The binder covers a surface of an archaeal SprT-like domain-containing protein that includes a strand near the target's C-terminus, rich in hydrophobic residues, and a neighbouring patch of strands and loops bearing many basic side chains. All structures and outcomes described here are computed, and none has been measured.

The target sequence is: MRDDEWLNQRFEQIWQLFFPDVEKKNIAIRWKGHWKNKFGHITTKKDRTTEIAINKIFQNLEVPEDVIKLTIAHEIVHYSHGFHSHLPRKYRHPHKGGVVDKDLKTRGFSYMLKKEKEWQKAEWYNLYREITAQRKANQPTSKVINKKNLLTYFKL

The starting design, a 77-residue minibinder, is: MKIFIETDDEKLARKKYKLLKKELKEEDFAYLDFVLKKNKDGKTYTIIIKDDDEFDDEDDEKEYQQILKIVKKVLKQ

Folding the sequences together gives this model.
Amino acid sequence: MRDDEWLNQRFEQIWQLFFPDVEKKNIAIRWKGHWKNKFGHITTKKDRTTEIAINKIFQNLEVPEDVIKLTIAHEIVHYSHGFHSHLPRKYRHPHKGGVVDKDLKTRGFSYMLKKEKEWQKAEWYNLYREITAQRKANQPTSKVINKKNLLTYFKL
Amino acid sequence: MKIFIETDDEKLARKKYKLLKKELKEEDFAYLDFVLKKNKDGKTYTIIIKDDDEFDDEDDEKEYQQILKIVKKVLKQ
Repeated sequence: MRDDEWLNQRFEQIWQLFFPDVEKKNIAIRWKGHWKNKFGHITTKKDRTTEIAINKIFQNLEVPEDVIKLTIAHEIVHYSHGFHSHLPRKYRHPHKGGVVDKDLKTRGFSYMLKKEKEWQKAEWYNLYREITAQRKANQPTSKVINKKNLLTYFKL
Repeated sequence: MKIFIETDDEKLARKKYKLLKKELKEEDFAYLDFVLKKNKDGKTYTIIIKDDDEFDDEDDEKEYQQILKIVKKVLKQ
């Protein structure tokens, strides 16, 4: 499985090769989540550092490296647009109008974007289901985690 | 996480559903699943906003509260 060192090396490589014009400041990357509908995200921590999180499912070697590299690059584009970063805010809505994909294409990610779309359509949801089923089967029943209830009800 | 919104007013349910999808998708929450259904009683409607991901840490709680803030705003409109 891919570890933290692997992820940090790819993060540094992508930044140096494709984003040399973007000032890198107070930002870190880690594995997080088991997300069905997202590959990564960017956020601002309480201490005002920026964090890029990449889906923990991508630690599995069945996920192509190019999918992970593209996900990292996607989040760096958000950073470069001032979203959760020290840089000037470039867009009011970070995802509207395809601005991230347009920037990625100008930086040379057109082939990876095509490959990621093809892989996502053909492979992703089957892999997600398989890994999620294995994870549930391996959970000991004696380790019931008392998680905060994330349910809210409204009546109109 | 799951957010349930129930009403007996079909027009209101459809209006709020469209607004919730628009507002949340524009605000970095496009990954959420959105469902509008007519309940088995044939009289009420439920909007479901959900994410099947496990609660992981403090940042997931922060994100949940941000989603709730947007939902509350839309429901008051």

The binder's first strand pairs with the target's strand along Leu150 to Leu156. Its second helix lies against the same stretch, while acidic residues in and just before that helix face the basic patch. In what follows, substituted residues belong to the binder and the partners they touch belong to the target.

The first design carries Ala30Gly, at a loop position with no lasting target contact. It is predicted to bind better than the start and becomes the running best. Glycine makes no lasting contact either, so any benefit is presumably indirect, perhaps through greater freedom of the loop backbone.

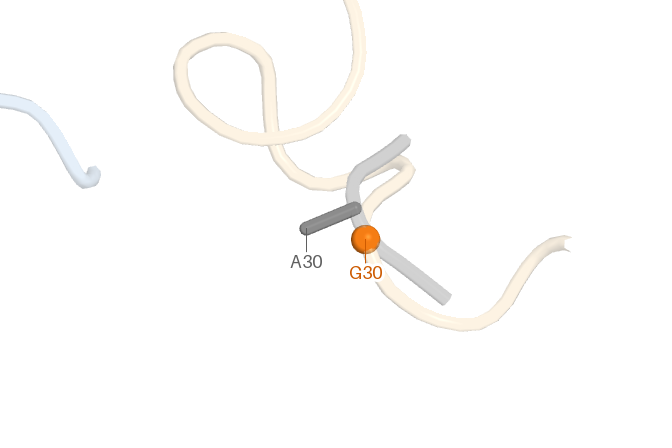
Ala30Gly is shown with no target residue near enough to draw; close-ups colour the old side chain gray, the new one orange and target residues blue. These views use one predicted model apiece and draw its polar contacts as dashes; some don't hold up in repeat predictions, and the text doesn't count them.

The next design combines Glu6Phe and Tyr31Ala. Glu6, in the first strand, hydrogen-bonds to and rests against Tyr153, and its backbone pairs with Phe154 and Leu156. Tyr31, in a loop, lies against Asn37 and Lys38 and makes a backbone hydrogen bond to Asn37. The modelled interaction gets much weaker, and no reliable pose emerges. Disturbing separate parts of the interface at once may be responsible, but neither substitution can be singled out.

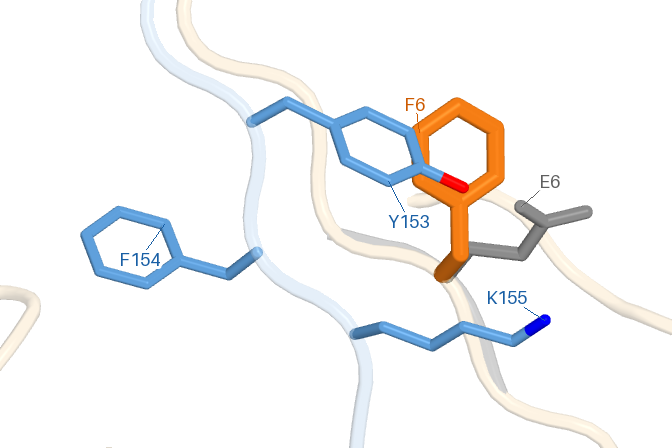
Glu6Phe is shown near target Tyr153, Phe154 and Lys155, with the variant laid onto the earlier design's pose.

Phe4Tyr alters a first-strand residue whose backbone pairs with Thr152 and Phe154. Predicted binding is essentially unchanged, and the running best stays. Tyrosine keeps the pairing and lies against Leu151 and Tyr153, while the binder's Lys2 loses its contact with Leu151, so gain and loss may cancel.

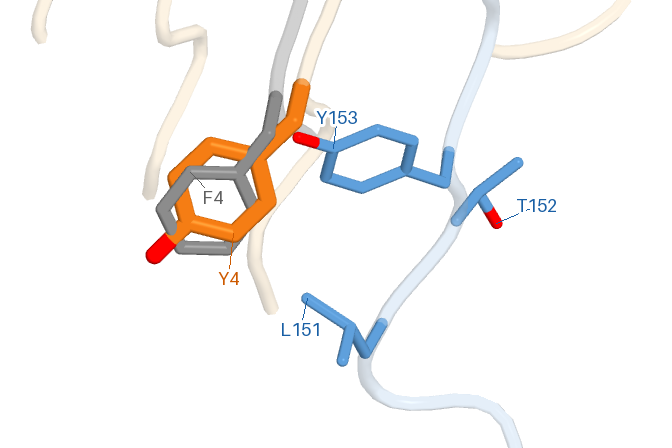
Phe4Tyr is shown with target Leu151, Thr152 and Tyr153.

Lys62Gly removes a second-helix side chain that has no persistent partner on the target. The substitution is computed to be unfavorable. Glycine also makes no steady contact, but elsewhere the binder's Glu26 leaves His95 and Lys96 for His93, and its Glu54 and Asp56 gain contacts. Because glycine tends to destabilize helices, a loosened second helix is a plausible cause.

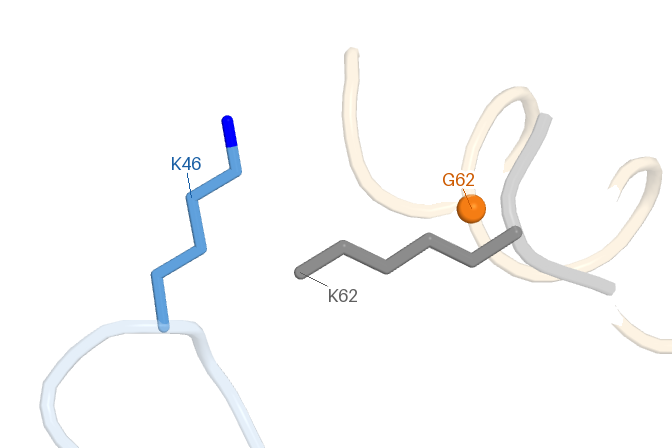
Lys62Gly is shown with target Lys46.

Another design pairs Glu6Phe with Tyr64Met. Glu6 engages Tyr153 as before, and Tyr64, in the second helix, rests on Leu150 and hydrogen-bonds to Thr152. This design is predicted to bind worse. Phe6 preserves the backbone pairing but turns to Lys155, and Met64 keeps the Leu150 contact without bonding to Thr152. Either lost side-chain hydrogen bond could matter. Since a pose survives here, Glu6Phe need not abolish it.

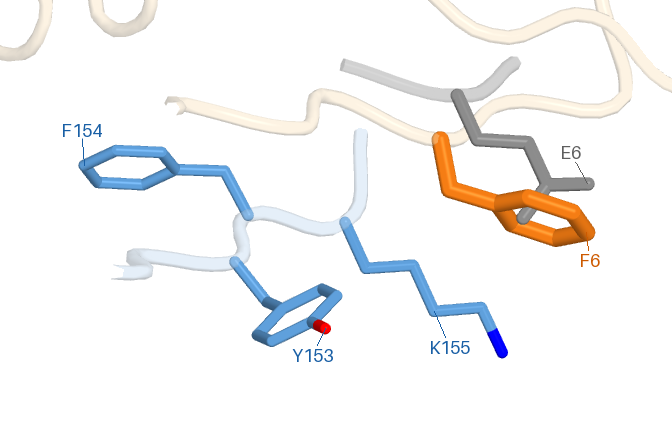
Glu6Phe is shown with target Tyr153, Phe154 and Lys155.

Glu58Gln and Tyr64Leu both fall in the second helix, where Glu58 forms a salt bridge with Lys46 and Tyr64 spans Leu150 and Thr152. Together they are computed to be unfavorable. Neutral Gln58 only grazes Lys46, and Leu64 hardly reaches Leu150 and has no hydroxyl to offer Thr152. The cost may come from the lost charge pair, the shorter side chain or both.

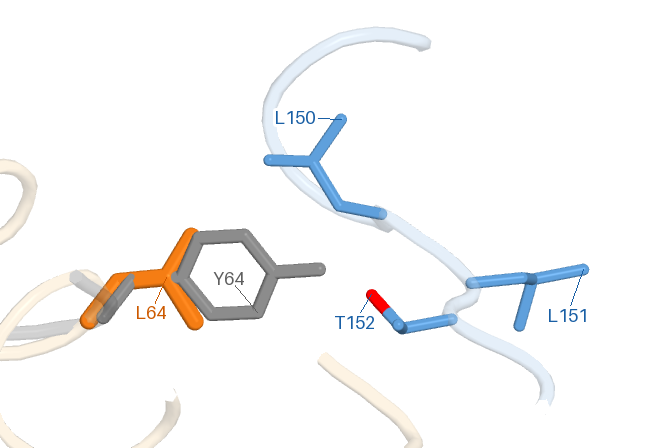
Tyr64Leu is shown with target Leu150, Leu151 and Thr152.

Phe55Trp enlarges a loop residue that sits against Leu150. The modelled interaction gets weaker. Tryptophan still touches Leu150, and a few contacts form elsewhere, but the binder's Glu26 loses His95 and Lys96 and its Lys2 loses Leu151. The larger ring may be accommodated only by shifting the binder.

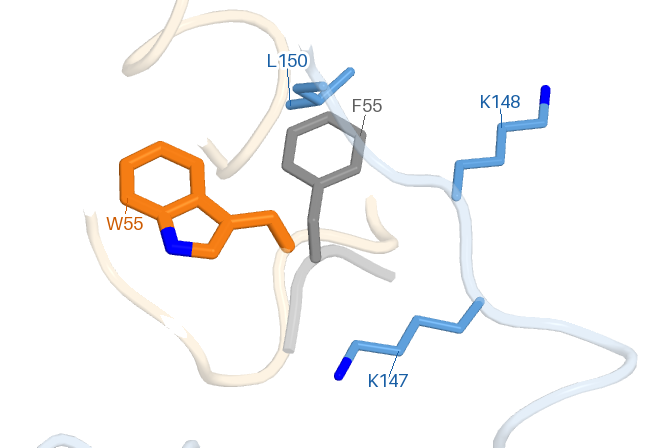
Phe55Trp is shown with target Lys147, Lys148 and Leu150.

Met1Ile changes the start of the first strand, which in the running best only brushes Leu150. The design is predicted to bind much worse. Isoleucine makes similarly marginal contact, and the binder's Phe55 gains a contact with Lys148. These small differences do not explain so large an effect.

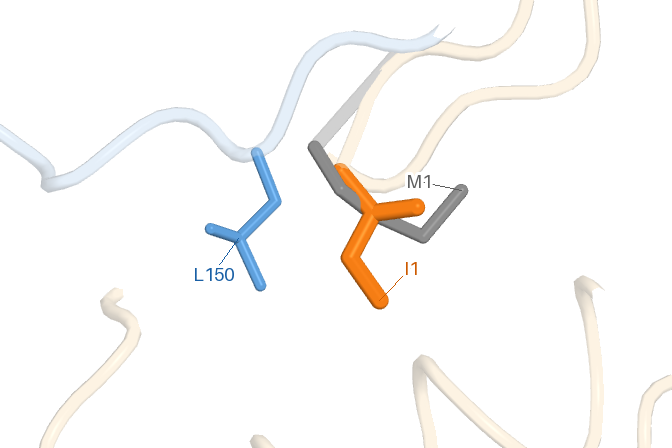
Met1Ile is shown with target Leu150.

Glu26Ser is then combined with Tyr64Leu. Glu26, in the first helix, makes a backbone hydrogen bond with His95 and lies along Lys96, while Tyr64 holds Leu150 and Thr152. The pair is computed to be strongly unfavorable. Ser26 scarcely touches His93, and Leu64 scarcely touches Leu150. The binder's Glu27 also loses its hydrogen bond to His93, and its Glu6 parts from Tyr153. Shortening side chains in distant regions probably loosens both, although their shares cannot be separated.

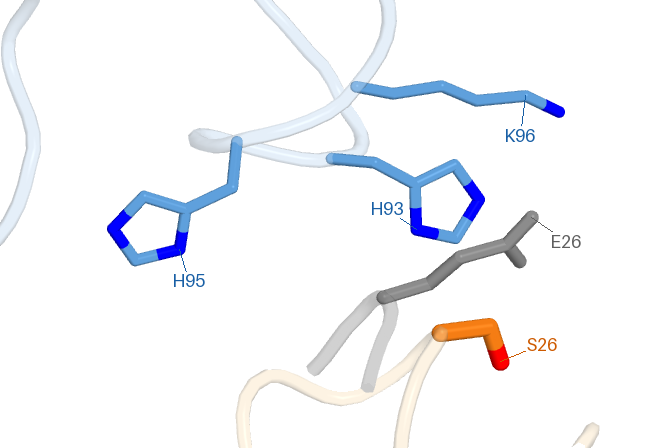
Glu26Ser is shown with target His93, His95 and Lys96.

Phe55Tyr adds a hydroxyl to the ring that contacts Leu150. The resulting design is predicted to bind worse. Tyrosine retains that contact and the binder's first strand gains a little packing, but the backbone bond from its Glu26 to His95 disappears, as it does with tryptophan. Extra bulk or polarity at position 55 may therefore unsettle the pose.

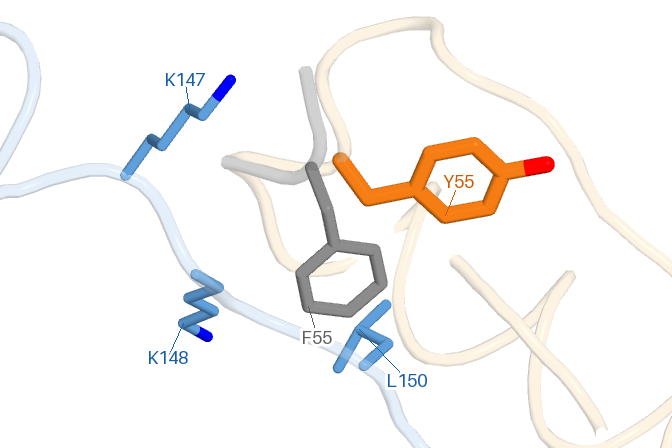
Phe55Tyr is shown with target Lys147, Lys148 and Leu150.

Leu75Asp replaces a second-helix residue that nestles against Phe154 and Leu156. The modelled interaction becomes far weaker, and the binder can no longer be placed with confidence. A likely reason is that a carboxylate among these hydrophobic side chains would give up water without finding a polar partner.

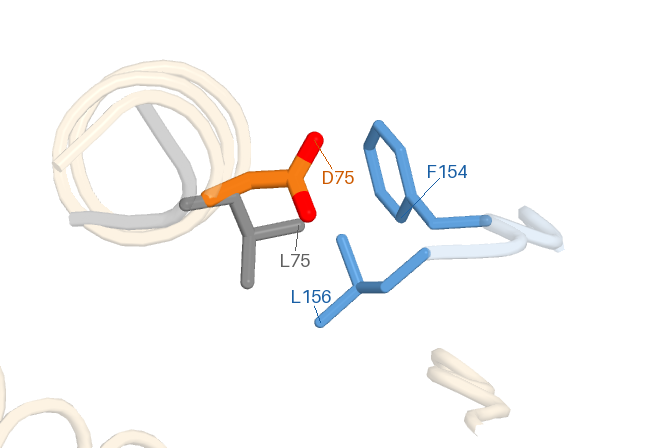
Leu75Asp is shown near target Phe154 and Leu156, with the variant superimposed on the earlier design's pose.

Lys2Val acts on a first-strand residue that pairs through its backbone with Leu150 and Thr152 and lays its side chain on Leu151. It is computed to be unfavorable. Valine maintains the pairing but does not reach Leu151, which the binder's Phe4 now touches. Farther away, its Glu26 loses the bond to His95 and its Asp28 leaves Phe83. The length of lysine may matter more here than valine's preference for strands.

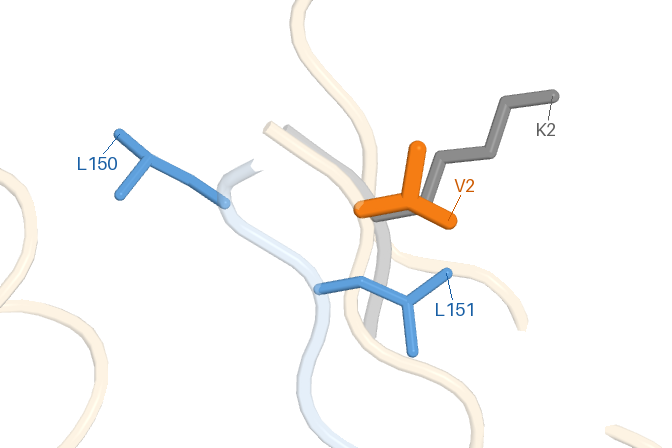
Lys2Val is shown with target Leu150 and Leu151.

Tyr31Phe and Phe55Val change loop residues that contact, respectively, Asn37 and Lys38, and Leu150. The modelled interaction gets stronger, and this design becomes the running best. Phe31 keeps both the packing and the backbone hydrogen bond, suggesting that the hydroxyl is dispensable. Val55 still reaches Leu150, and a compact side chain may fit more easily, consistent with the results for the larger rings. The gain belongs to the pair, since neither substitution is tested alone.

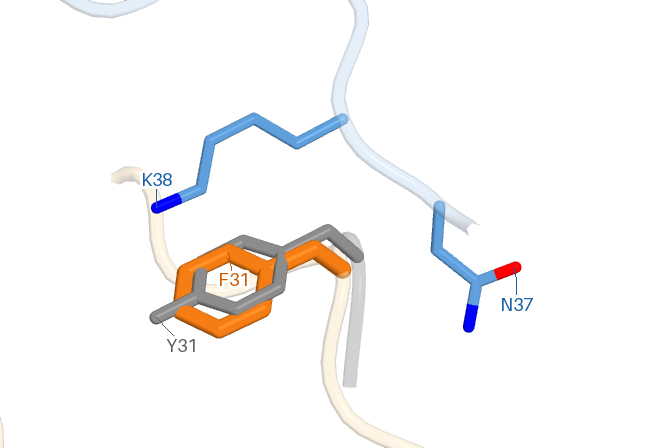
Tyr31Phe is shown with target Asn37 and Lys38.

Glu63Gln neutralizes a second-helix residue that forms a salt bridge with Lys38. Predicted binding stays about level, and the substitution is not carried forward. Glutamine hydrogen-bonds to the same lysine, which apparently makes up for the lost charge pair.

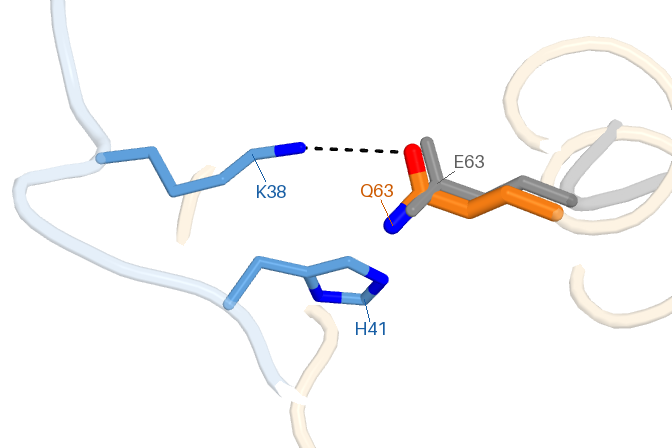
Glu63Gln is shown with target Lys38 and His41.

Asp56Glu lengthens an acidic loop residue that makes only glancing contact with Gly33. This design is predicted to bind better and takes over as the running best. Glutamate lightly touches Lys32, Gly33 and His34. Its added reach may bring negative charge closer to the basic patch, although no steady salt bridge appears.

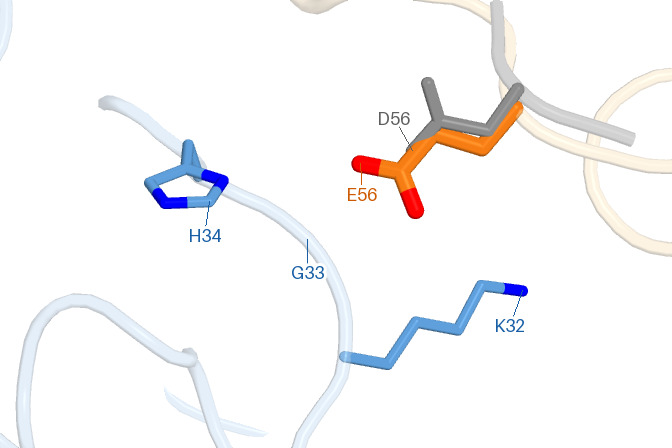
Asp56Glu is shown with target Lys32, Gly33 and His34.

Ile5His alters a first-strand residue that lies against Phe154 and Leu156. The substitution is computed to be unfavorable. Histidine exchanges that packing for a hydrogen bond to the backbone of Leu156. Several of the original backbone bonds between the strands break, and the binder's Lys2 now pairs with Phe154. The strand appears to slip out of register, perhaps because it has lost a hydrophobic anchor.

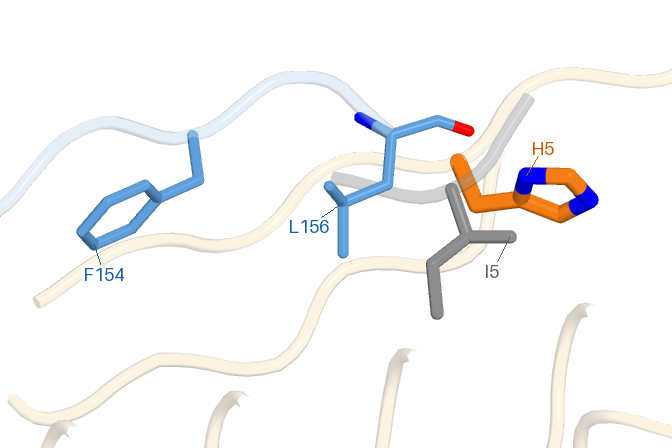
Ile5His is shown with target Phe154 and Leu156.

Glu54Arg reverses the charge of a loop residue that forms a salt bridge with Arg135. The modelled interaction gets weaker. Arginine settles against Ile145 instead, and this contact probably cannot repay the lost salt bridge and the added positive charge near a basic surface.

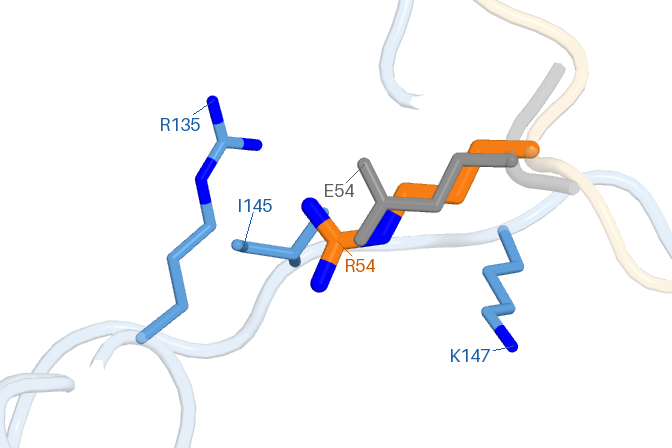
Glu54Arg is shown with target Arg135, Ile145 and Lys147.

The best design overall thus carries Ala30Gly, Tyr31Phe, Phe55Val and Asp56Glu. It is predicted to bind far better than the start, and its interface is modelled with confidence.

Its sequence is: MKIFIETDDEKLARKKYKLLKKELKEEDFGFLDFVLKKNKDGKTYTIIIKDDDEVEDEDDEKEYQQILKIVKKVLKQ

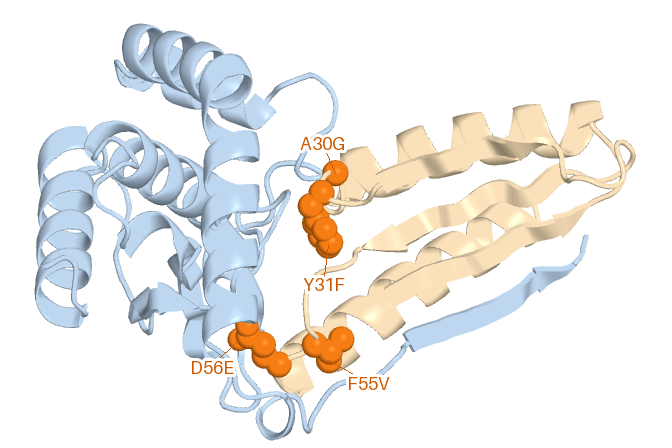
The whole final complex is shown with the target pale blue, the binder pale orange and the side chains that differ from the start as orange spheres.

Against this target, the predictions favor a binder strand that pairs in register with the target's Leu150 to Leu156, with the long Lys2 side chain reaching Leu151 and Met1 left in place. The target's Phe154 and Leu156 call for hydrophobic cover, supplied by the binder's Ile5 and Leu75 together with Ile3, Leu68 and Val71. Near the target's Leu150, the favored binder has a compact hydrophobic residue at position 55 and a tyrosine at 64 that can also bond to Thr152. An aromatic ring at binder position 31 lies against the target's Asn37 and Lys38, and glycine suits the adjacent loop position 30. The evidence for tyrosine at 64, valine at 55 and the ring at 31 comes from paired substitutions.

Toward the basic surface, the predictions favor acidic binder residues: Glu54 opposite the target's Arg135, and Glu56, Asp57 and Asp60 near its Lys32, although a neutral hydrogen-bonding residue serves about equally well at position 63. They disfavor polar or charged side chains at binder positions 5 and 75, rings larger than phenylalanine at 55, glycine at helical position 62 and positive charge facing the target's Arg135.